The target is proteasome assembly chaperone 3 from Chironomidae, or possibly one domain of it, and the binder is a 121-residue nanobody.

Target sequence: MPTNNEAFEYLEAFEISGEHTEFVVQKFQNRTLIIITQFNKIGNFYTVKNQVFNDQNALASRSTQIFDIQQKFGPQSIEIEGAVRYLMNFIDTSHEILISLSLKNPEEIEKEILDKIKDVLTKISVLMK

Starting design: QVQLQESGGGLVQPGGSLRLSCAASGRFSIMLLMSWFRQAPGKEREFVAVATMDGSVAFYADSVQGRFTVSRDDAKNTVYLQMNSLKPEDTAVYYCAILLRNDERRLAKYWGQGTQVTVSS

Backbone model:
Amino acid sequence: MPTNNEAFEYLEAFEISGEHTEFVVQKFQNRTLIIITQFNKIGNFYTVKNQVFNDQNALASRSTQIFDIQQKFGPQSIEIEGAVRYLMNFIDTSHEILISLSLKNPEEIEKEILDKIKDVLTKISVLMK
Amino acid sequence: QVQLQESGGGLVQPGGSLRLSCAASGRFSIMLLMSWFRQAPGKEREFVAVATMDGSVAFYADSVQGRFTVSRDDAKNTVYLQMNSLKPEDTAVYYCAILLRNDERRLAKYWGQGTQVTVSS
Repeated sequence: MPTNNEAFEYLEAFEISGEHTEFVVQKFQNRTLIIITQFNKIGNFYTVKNQVFNDQNALASRSTQIFDIQQKFGPQSIEIEGAVRYLMNFIDTSHEILISLSLKNPEEIEKEILDKIKDVLTKISVLMK
Repeated sequence: QVQLQESGGGLVQPGGSLRLSCAASGRFSIMLLMSWFRQAPGKEREFVAVATMDGSVAFYADSVQGRFTVSRDDAKNTVYLQMNSLKPEDTAVYYCAILLRNDERRLAKYWGQGTQVTVSS
């Protein structure tokens, strides 16, 4: 019998600001794997955990998300970590995320590029529900 | 078209070891990332391990950290999962998945048919 294929898997490519950009997303019971790359390599991985605060003095409808982001290999990049932090607001983080974000210009990330990546992640978030 | 074949599963007592293999065949230019996941009957797929093919990065699920190790043999287009100190909870069908660039330089992901691992007295 074929295995049950209900586990989410997304694999698509887009041209984002003139750059071939590839997205791979796979959800497991215990983790979500995300790969976003604009060239032939996969960069360093980050782990992302959503730290949910239960503030008894505040309305439960407030959507405050605090992410614990740890780079797991290679040289640090405050620009890429910031991009990861921004992007995690647009996808389900109830499971720990293992993400690799490999951009051509990691030292100077244009907002337009991030917004287009965000739009793709928002679409993926809808597909995952 | 690429095909992956897992092998090396079997029945083993708790505390034992197995080494799973995942051999890739077909047309592709380069493998980028390997991953292992497993599925027990009636459960969702569980992440086990992921590693870059250049060896720079490897991550493991908490439940297998320190017991399982990924490796590769580039000459044979084969990736491995060494499983030590096996527990009954490790019983599952194990799958490998490879993210690669095909011969048209497009990203593609493939997985195999799985190999059964059973840890029981």

Residues are numbered sequentially along each chain, without an antibody scheme. Every structure and binding outcome here is a computer prediction, not a measurement.

The starting nanobody lies across the target's strands and neighbouring loops. Its Leu33 in CDR1 and Val57 and Phe59 in CDR2 gather around target Phe45, while framework Phe37 and Phe47 meet target Phe28. CDR3 reaches target Leu11, Glu22, Val24 and Asn40. This design is the first running best, and all edits are to the binder.

## Variant 1

Problem: L32S/T52W replaces Leu32, which grazes target Asn40 and Ile42, and Thr52, which grazes target Phe45. Does predicted binding go up, go down or stay flat?

Solution: Down, sharply. No reliable pose emerges. Tryptophan may be too bulky here, or serine may give up useful nonpolar surface.

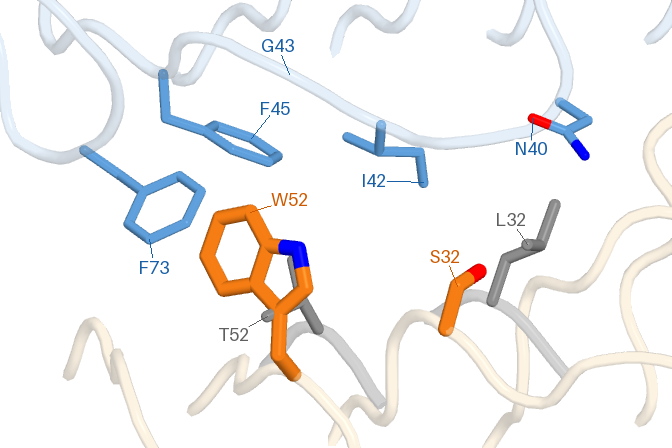
T52W and L32S near target Asn40, Ile42 and Phe45, with old side chains gray, new ones orange and target residues blue. Each close-up shows one of several predicted models, with close polar atoms joined by dashes; the description keeps to bonds found in a majority of the models.

## Variant 2

Problem: Binder Val57 rests on target Phe45 and Phe73, while Arg101 forms a salt bridge with target Glu22 and a hydrogen bond to Asn40. Does V57I/R101I damage binding?

Solution: It doesn't; predicted binding is about level, and the starting design stays. Ile57 meets target Lys72 and Phe73, and Ile101 still leans on Asn40. The salt bridge seems dispensable here, perhaps offset by gains such as binder Phe47 reaching target Leu98.

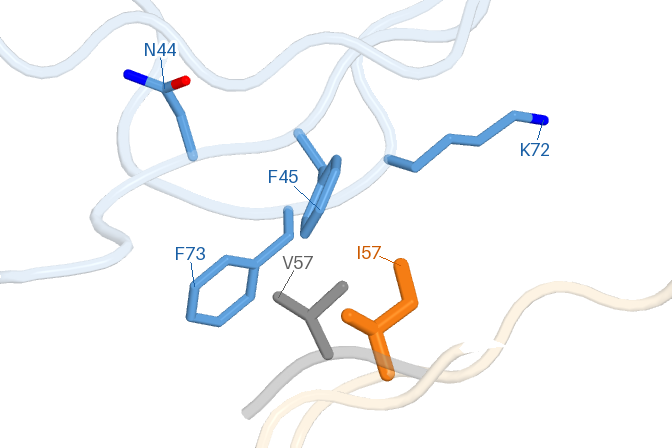
V57I beside target Phe45, Lys72 and Phe73.

## Variant 3

Problem: M31I/G55P/E104D alters one residue in each CDR, none in steady contact with the target. Does the binder become less sticky?

Solution: No, it is predicted to be stickier, and this becomes the running best. The new residues make no steady contact either, but binder Leu32, Leu33 and Thr52 gain packing against target Ile42, Ile35 and Phe45, respectively. Proline may stiffen CDR2, though no single edit can take the credit.

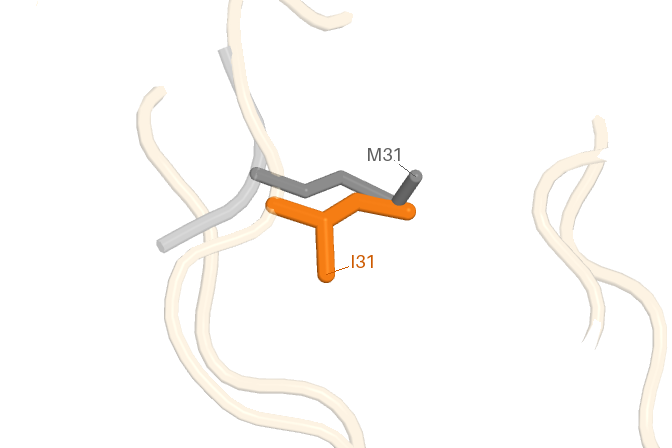
M31I, with no target residue close enough to draw.

## Variant 4

Problem: Binder Leu32 sits against target Ile42, and Leu99 against target Val24. Would L32I/L99F bind better or worse than the running best?

Solution: Far worse, by prediction. The pose shifts, Ile32 only brushes target Glu22, and Phe99 stays on Val24. Binder Arg101 loses its hydrogen bonds to the target backbone at Phe39 and Asn40. Both edits remain hydrophobic, so shape is the likely trouble.

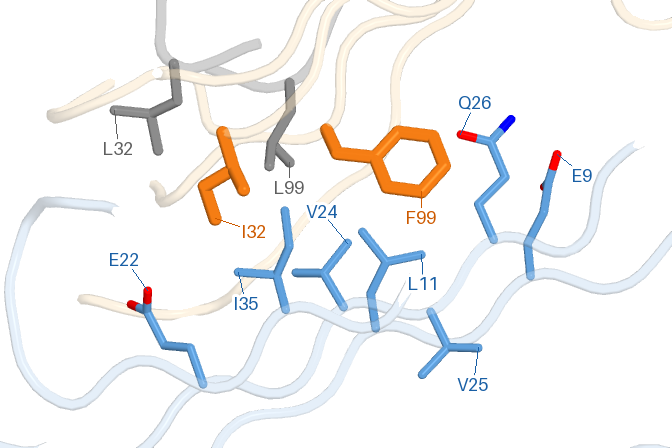
L99F and L32I near target Glu22, Val24 and Ile35.

## Variant 5

Problem: T52D/L99V changes Thr52, on target Phe45, and Leu99, on target Val24. Is modelled binding up, down or flat?

Solution: Far down. In a shifted pose, Asp52 contacts target Ile42 and hydrogen-bonds to its backbone, while Val99 meets target Leu11 and Val24. Binder Leu32 loses its hold on Ile42. Placing a charge on this oily patch may cost more than the bond repays.

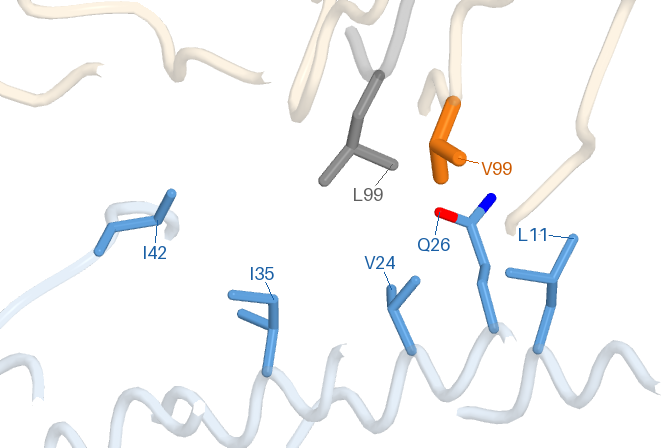
L99V near target Leu11 and Val24.

## Variant 6

Problem: In CDR2, Asp54 touches target Phe73, and Phe59 spans target Phe45, Lys72 and Leu98. Does D54M/F59M harm binding?

Solution: It does; predicted binding suffers badly. Met54 keeps the Phe73 contact, but Met59 retains only Leu98, and binder Arg45 loses its backbone bond to target Gln29. A flexible chain at 59 may cover this patch less well than a ring.

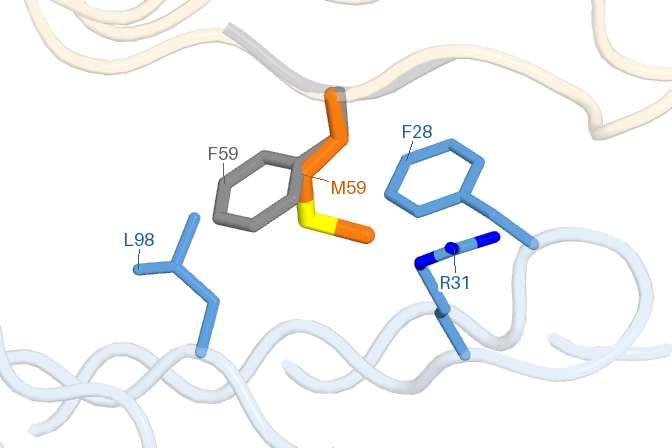
F59M near target Phe28, Arg31 and Leu98, with the old binder laid onto the new pose.

## Variant 7

Problem: In CDR1, Leu32 touches target Ile42, and Leu33 nestles among target Ile35, Ile42 and Phe45. Does L32I/L33Y make the binder less sticky?

Solution: Yes, less sticky in the model. The binder shifts, with Ile32 just grazing target Ile35. Tyr33 hydrogen-bonds to target Gln26 and lies against Phe28 and the target's own Leu33. The original hydrophobic niche probably suits leucine better than a larger ring with a polar tip.

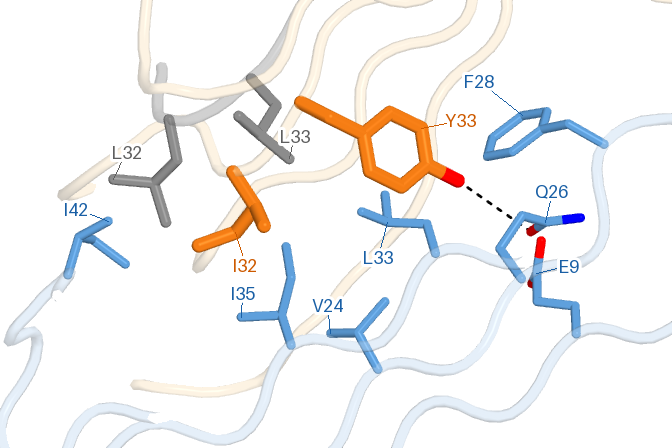
L33Y and L32I near target Gln26, Phe28, Leu33 and Ile35.

## Variant 8

Problem: L33S/L107P takes binder Leu33 from that same niche and replaces CDR3's Leu107, which lies on target Leu11 and Glu22. Would it bind better or worse?

Solution: Much worse than the running best, as computed. The pose moves, and Ser33 merely skims target Gln26. Pro107 keeps both partners and adds target Glu12 and Val24, which apparently cannot make up for the vacated niche.

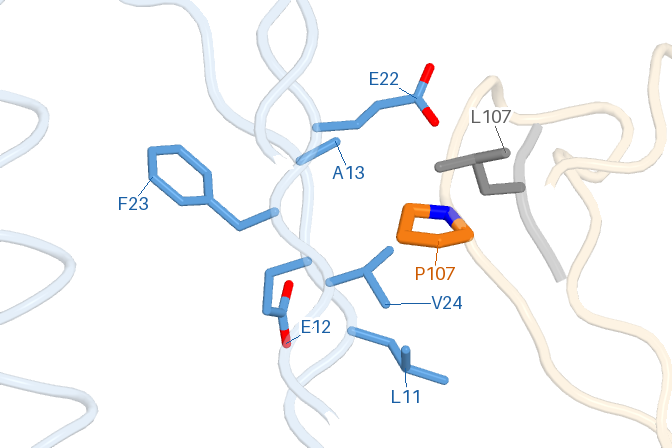
L107P beside target Leu11, Glu12, Glu22 and Val24.

## Variant 9

Problem: F59L/L107F exchanges the side chains of Phe59, on target Phe45, Lys72 and Leu98, and Leu107, on target Leu11 and Glu22. Does expected binding rise, fall or hold?

Solution: It falls steeply. Leu59 keeps only target Leu98, while Phe107 trades Leu11 for Val24 and Thr37. The pose shifts, and framework bonds to target Gln29 and Asn30 disappear, suggesting that the placement of bulk matters.

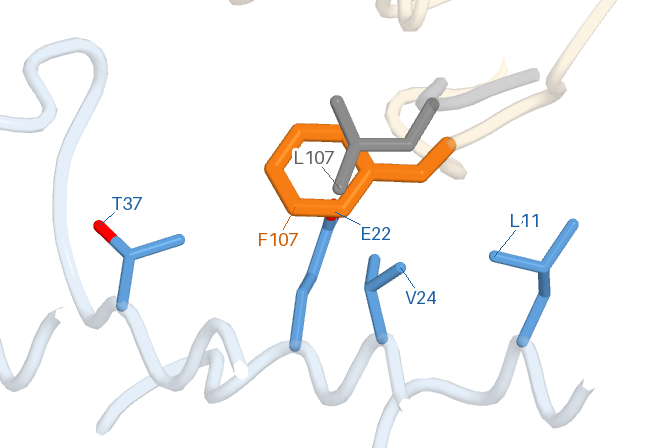
L107F near target Leu11, Glu22, Val24 and Thr37.

## Variant 10

Problem: Binder Asp54 touches target Phe73, Leu107 covers target Leu11 and Glu22, and Ala108 brushes Leu11. Does D54N/L107D/A108L damage binding?

Solution: It does, severely, in the prediction. There is no dependable pose to inspect, but Asp107 would plausibly repel target Glu22 and cover Leu11 poorly.

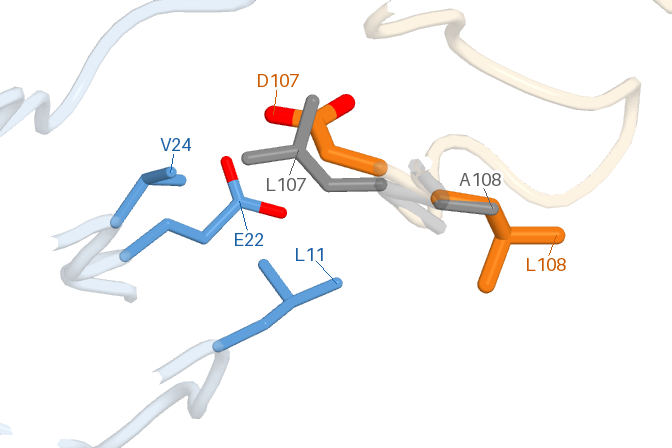
L107D and A108L near target Leu11, Glu22 and Val24, with the variant laid onto the earlier design's pose.

## Variant 11

Problem: Binder Val50 grazes target Leu98, while Arg101 pairs with target Glu22 and bonds to the backbone of Phe39 and Asn40. Is V50W/R101I less sticky?

Solution: Yes, it is predicted to be far less sticky, and its placement is uncertain. Since R101I is tolerated in variant 2, crowding by Trp50 is the likelier cause, although the surrounding sequence differs.

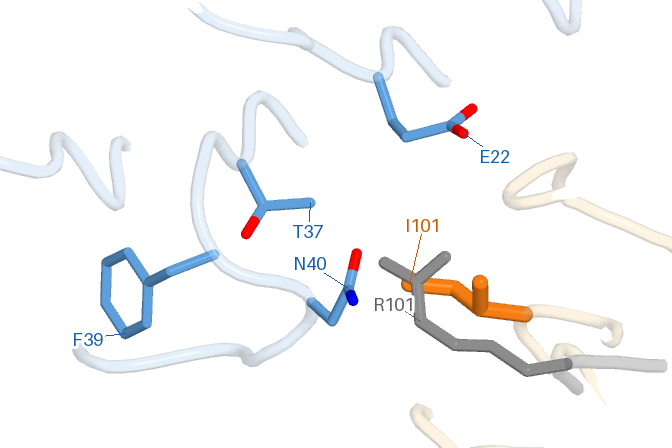
R101I near target Glu22, Phe39 and Asn40.

## Variant 12

Problem: R101N/R105T removes two CDR3 charges: Arg101, paired with target Glu22, and Arg105, lightly touching target Glu22 and Asn40. Would binding be better or worse?

Solution: Worse than the running best, the model predicts. Asn101 bonds to the backbone of target Asn40 but forms no salt bridge, and Thr105 stays peripheral. Losing both charges near Glu22 may matter, as may the loss of framework bonds to target Gln29 and Asn30.

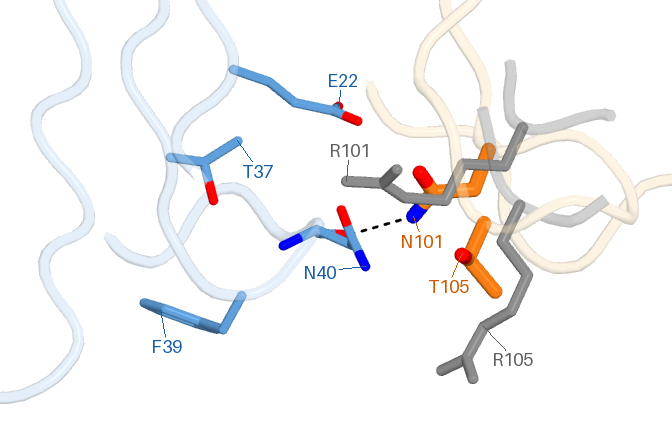
R101N and R105T near target Glu22 and Asn40.

## Variant 13

Problem: F59L/L99F/R105N changes Phe59, on target Phe45, Lys72 and Leu98; Leu99, on target Val24; and Arg105, skimming target Glu22 and Asn40. Is predicted binding up, down or flat?

Solution: Down by a wide margin, with no trustworthy pose. F59L and L99F each appear in an earlier large loss, making both suspects, though neither is tested alone.

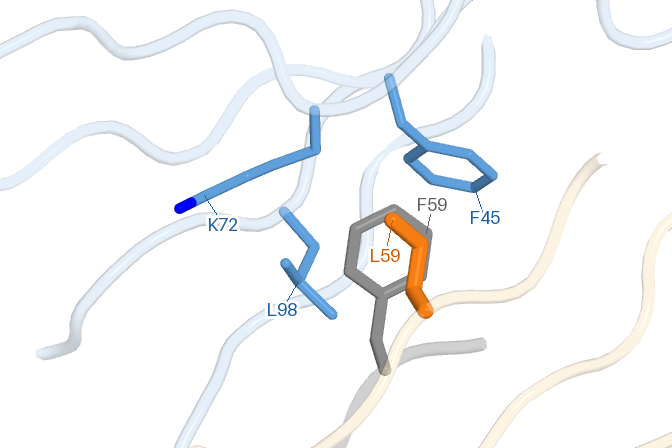
F59L near target Phe45, Lys72 and Leu98.

## Variant 14

Problem: D54E/F59P lengthens Asp54, on target Phe73, and shrinks Phe59, on target Phe45, Lys72 and Leu98. Does it hurt binding?

Solution: It doesn't; predicted binding improves, giving a new running best. Glu54 has no steady contact, but Pro59 holds both target Phe45 and Leu98, unlike methionine or leucine. Binder Val50 now packs against target Phe45, and binder Phe47 against Leu98. The compact ring may let these neighbours settle closer, though Glu54 could also contribute.

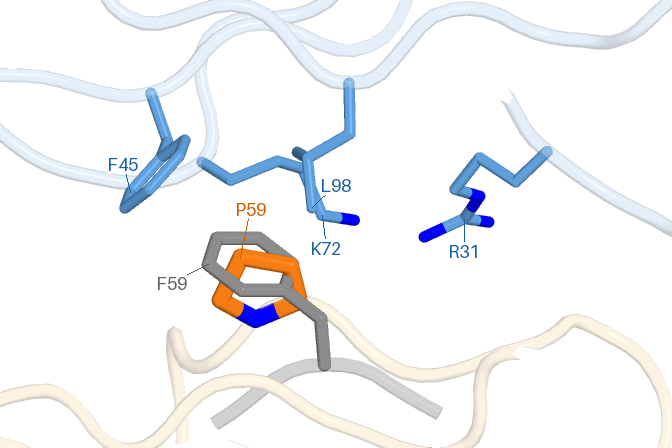
F59P beside target Phe45, Lys72 and Leu98.

## Variant 15

Problem: Binder Ile30 brushes target Asn40, Pro59 holds target Phe45 and Leu98, and Ala108 brushes target Leu11. Does I30L/P59T/A108P reduce stickiness?

Solution: Yes, predicted stickiness drops. Leu30 has no steady partner, Thr59 keeps only target Leu98, and Pro108 grazes target Phe8. The lost Phe45 contact is a plausible cause, and binder Arg101 also loses its salt bridge.

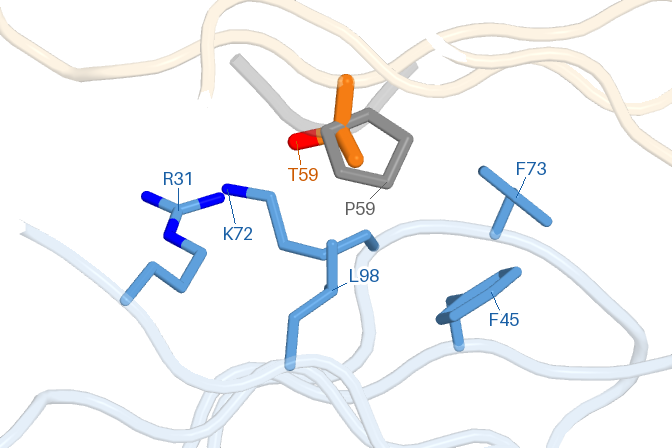
P59T near target Phe45 and Leu98.

## Variant 16

Problem: Binder Val57 now only skims target Lys72 and Phe73, while Pro59 sits on target Phe45 and Leu98. Would V57L/P59Y bind better or worse than the running best?

Solution: Far worse, as modelled. Leu57 meets target Phe73, and Tyr59 keeps both partners while adding target Thr47 and a hydrogen bond to Glu96. Yet binder Leu33 leaves target Phe45, and binder Tyr60 loses its backbone bond to target Arg31. The added bulk may prop the interface apart.

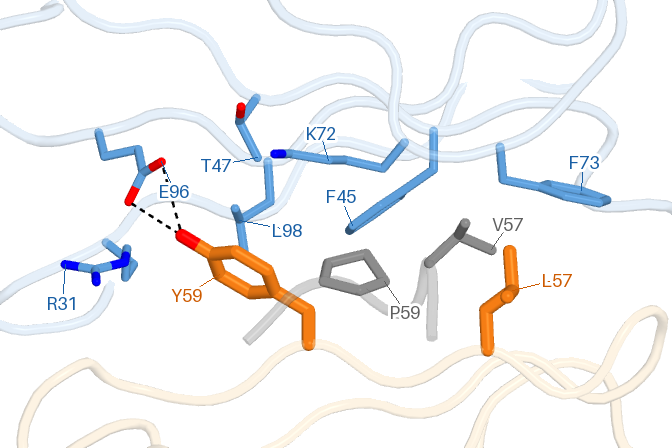
P59Y and V57L near target Phe45, Phe73, Glu96 and Leu98.

## Variant 17

Problem: V57Q/A108Y changes two fringe residues, Val57 by target Lys72 and Phe73, and Ala108 by target Leu11. Is computed binding up, down or flat?

Solution: Up, and the edits are kept. Gln57 only brushes target Lys72, Phe73 and Gly74, and Tyr108 only brushes Leu11, so their contacts explain little. A new salt bridge between binder Lys109 and target Glu9 may help.

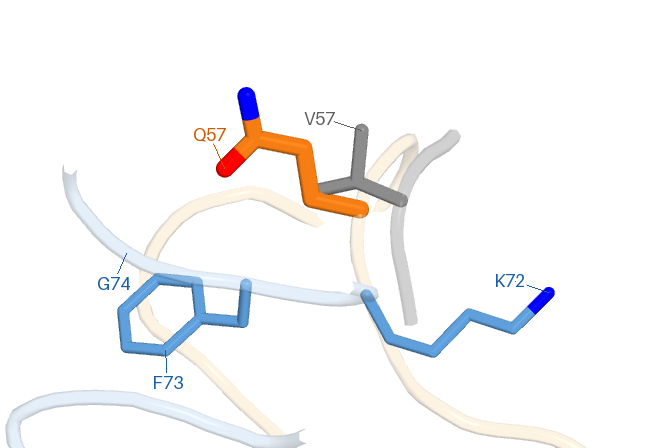
V57Q near target Lys72, Phe73 and Gly74.

## What the target wants

The best design overall is variant 17, which carries M31I/D54E/G55P/V57Q/F59P/E104D/A108Y. It is predicted to bind far better than the start, with a confidently modelled interface.

Final design: QVQLQESGGGLVQPGGSLRLSCAASGRFSIILLMSWFRQAPGKEREFVAVATMEPSQAPYADSVQGRFTVSRDDAKNTVYLQMNSLKPEDTAVYYCAILLRNDDRRLYKYWGQGTQVTVSS

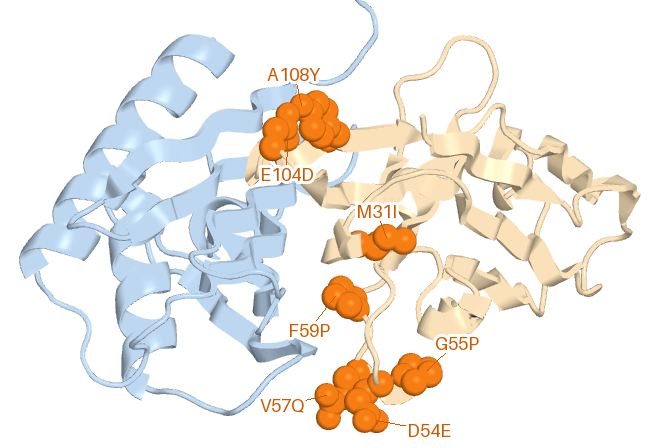
The final complex, with the target pale blue, the binder pale orange and side chains that differ from the start as orange spheres.

The predictions favor closely fitted hydrophobic side chains: binder Leu32 and Leu33 around target Ile42 and Phe45, Leu99 on target Val24, Leu107 on target Leu11, and framework Phe37 and Phe47 on target Phe28. Binder position 59 does best reaching both target Phe45 and Leu98 without displacing its neighbours, as proline does.

Around this core, the favored design matches charges, pairing binder Arg45 and Lys109 with target Glu9, binder Asp62 with target Arg31 and Lys49, and binder Arg101 with target Glu22, though that last pair is expendable in one variant. Apart from Pro59, the retained edits make little or no contact, suggesting that the fringe offers the most room for change.

The predictions disfavor variants with large aromatics at binder positions 33, 50, 52, 99 or 107, serine at 32 or 33, aspartate at 52 or 107, or methionine, leucine, threonine or tyrosine at 59. Because every edit comes with others, each of these warnings is an inference.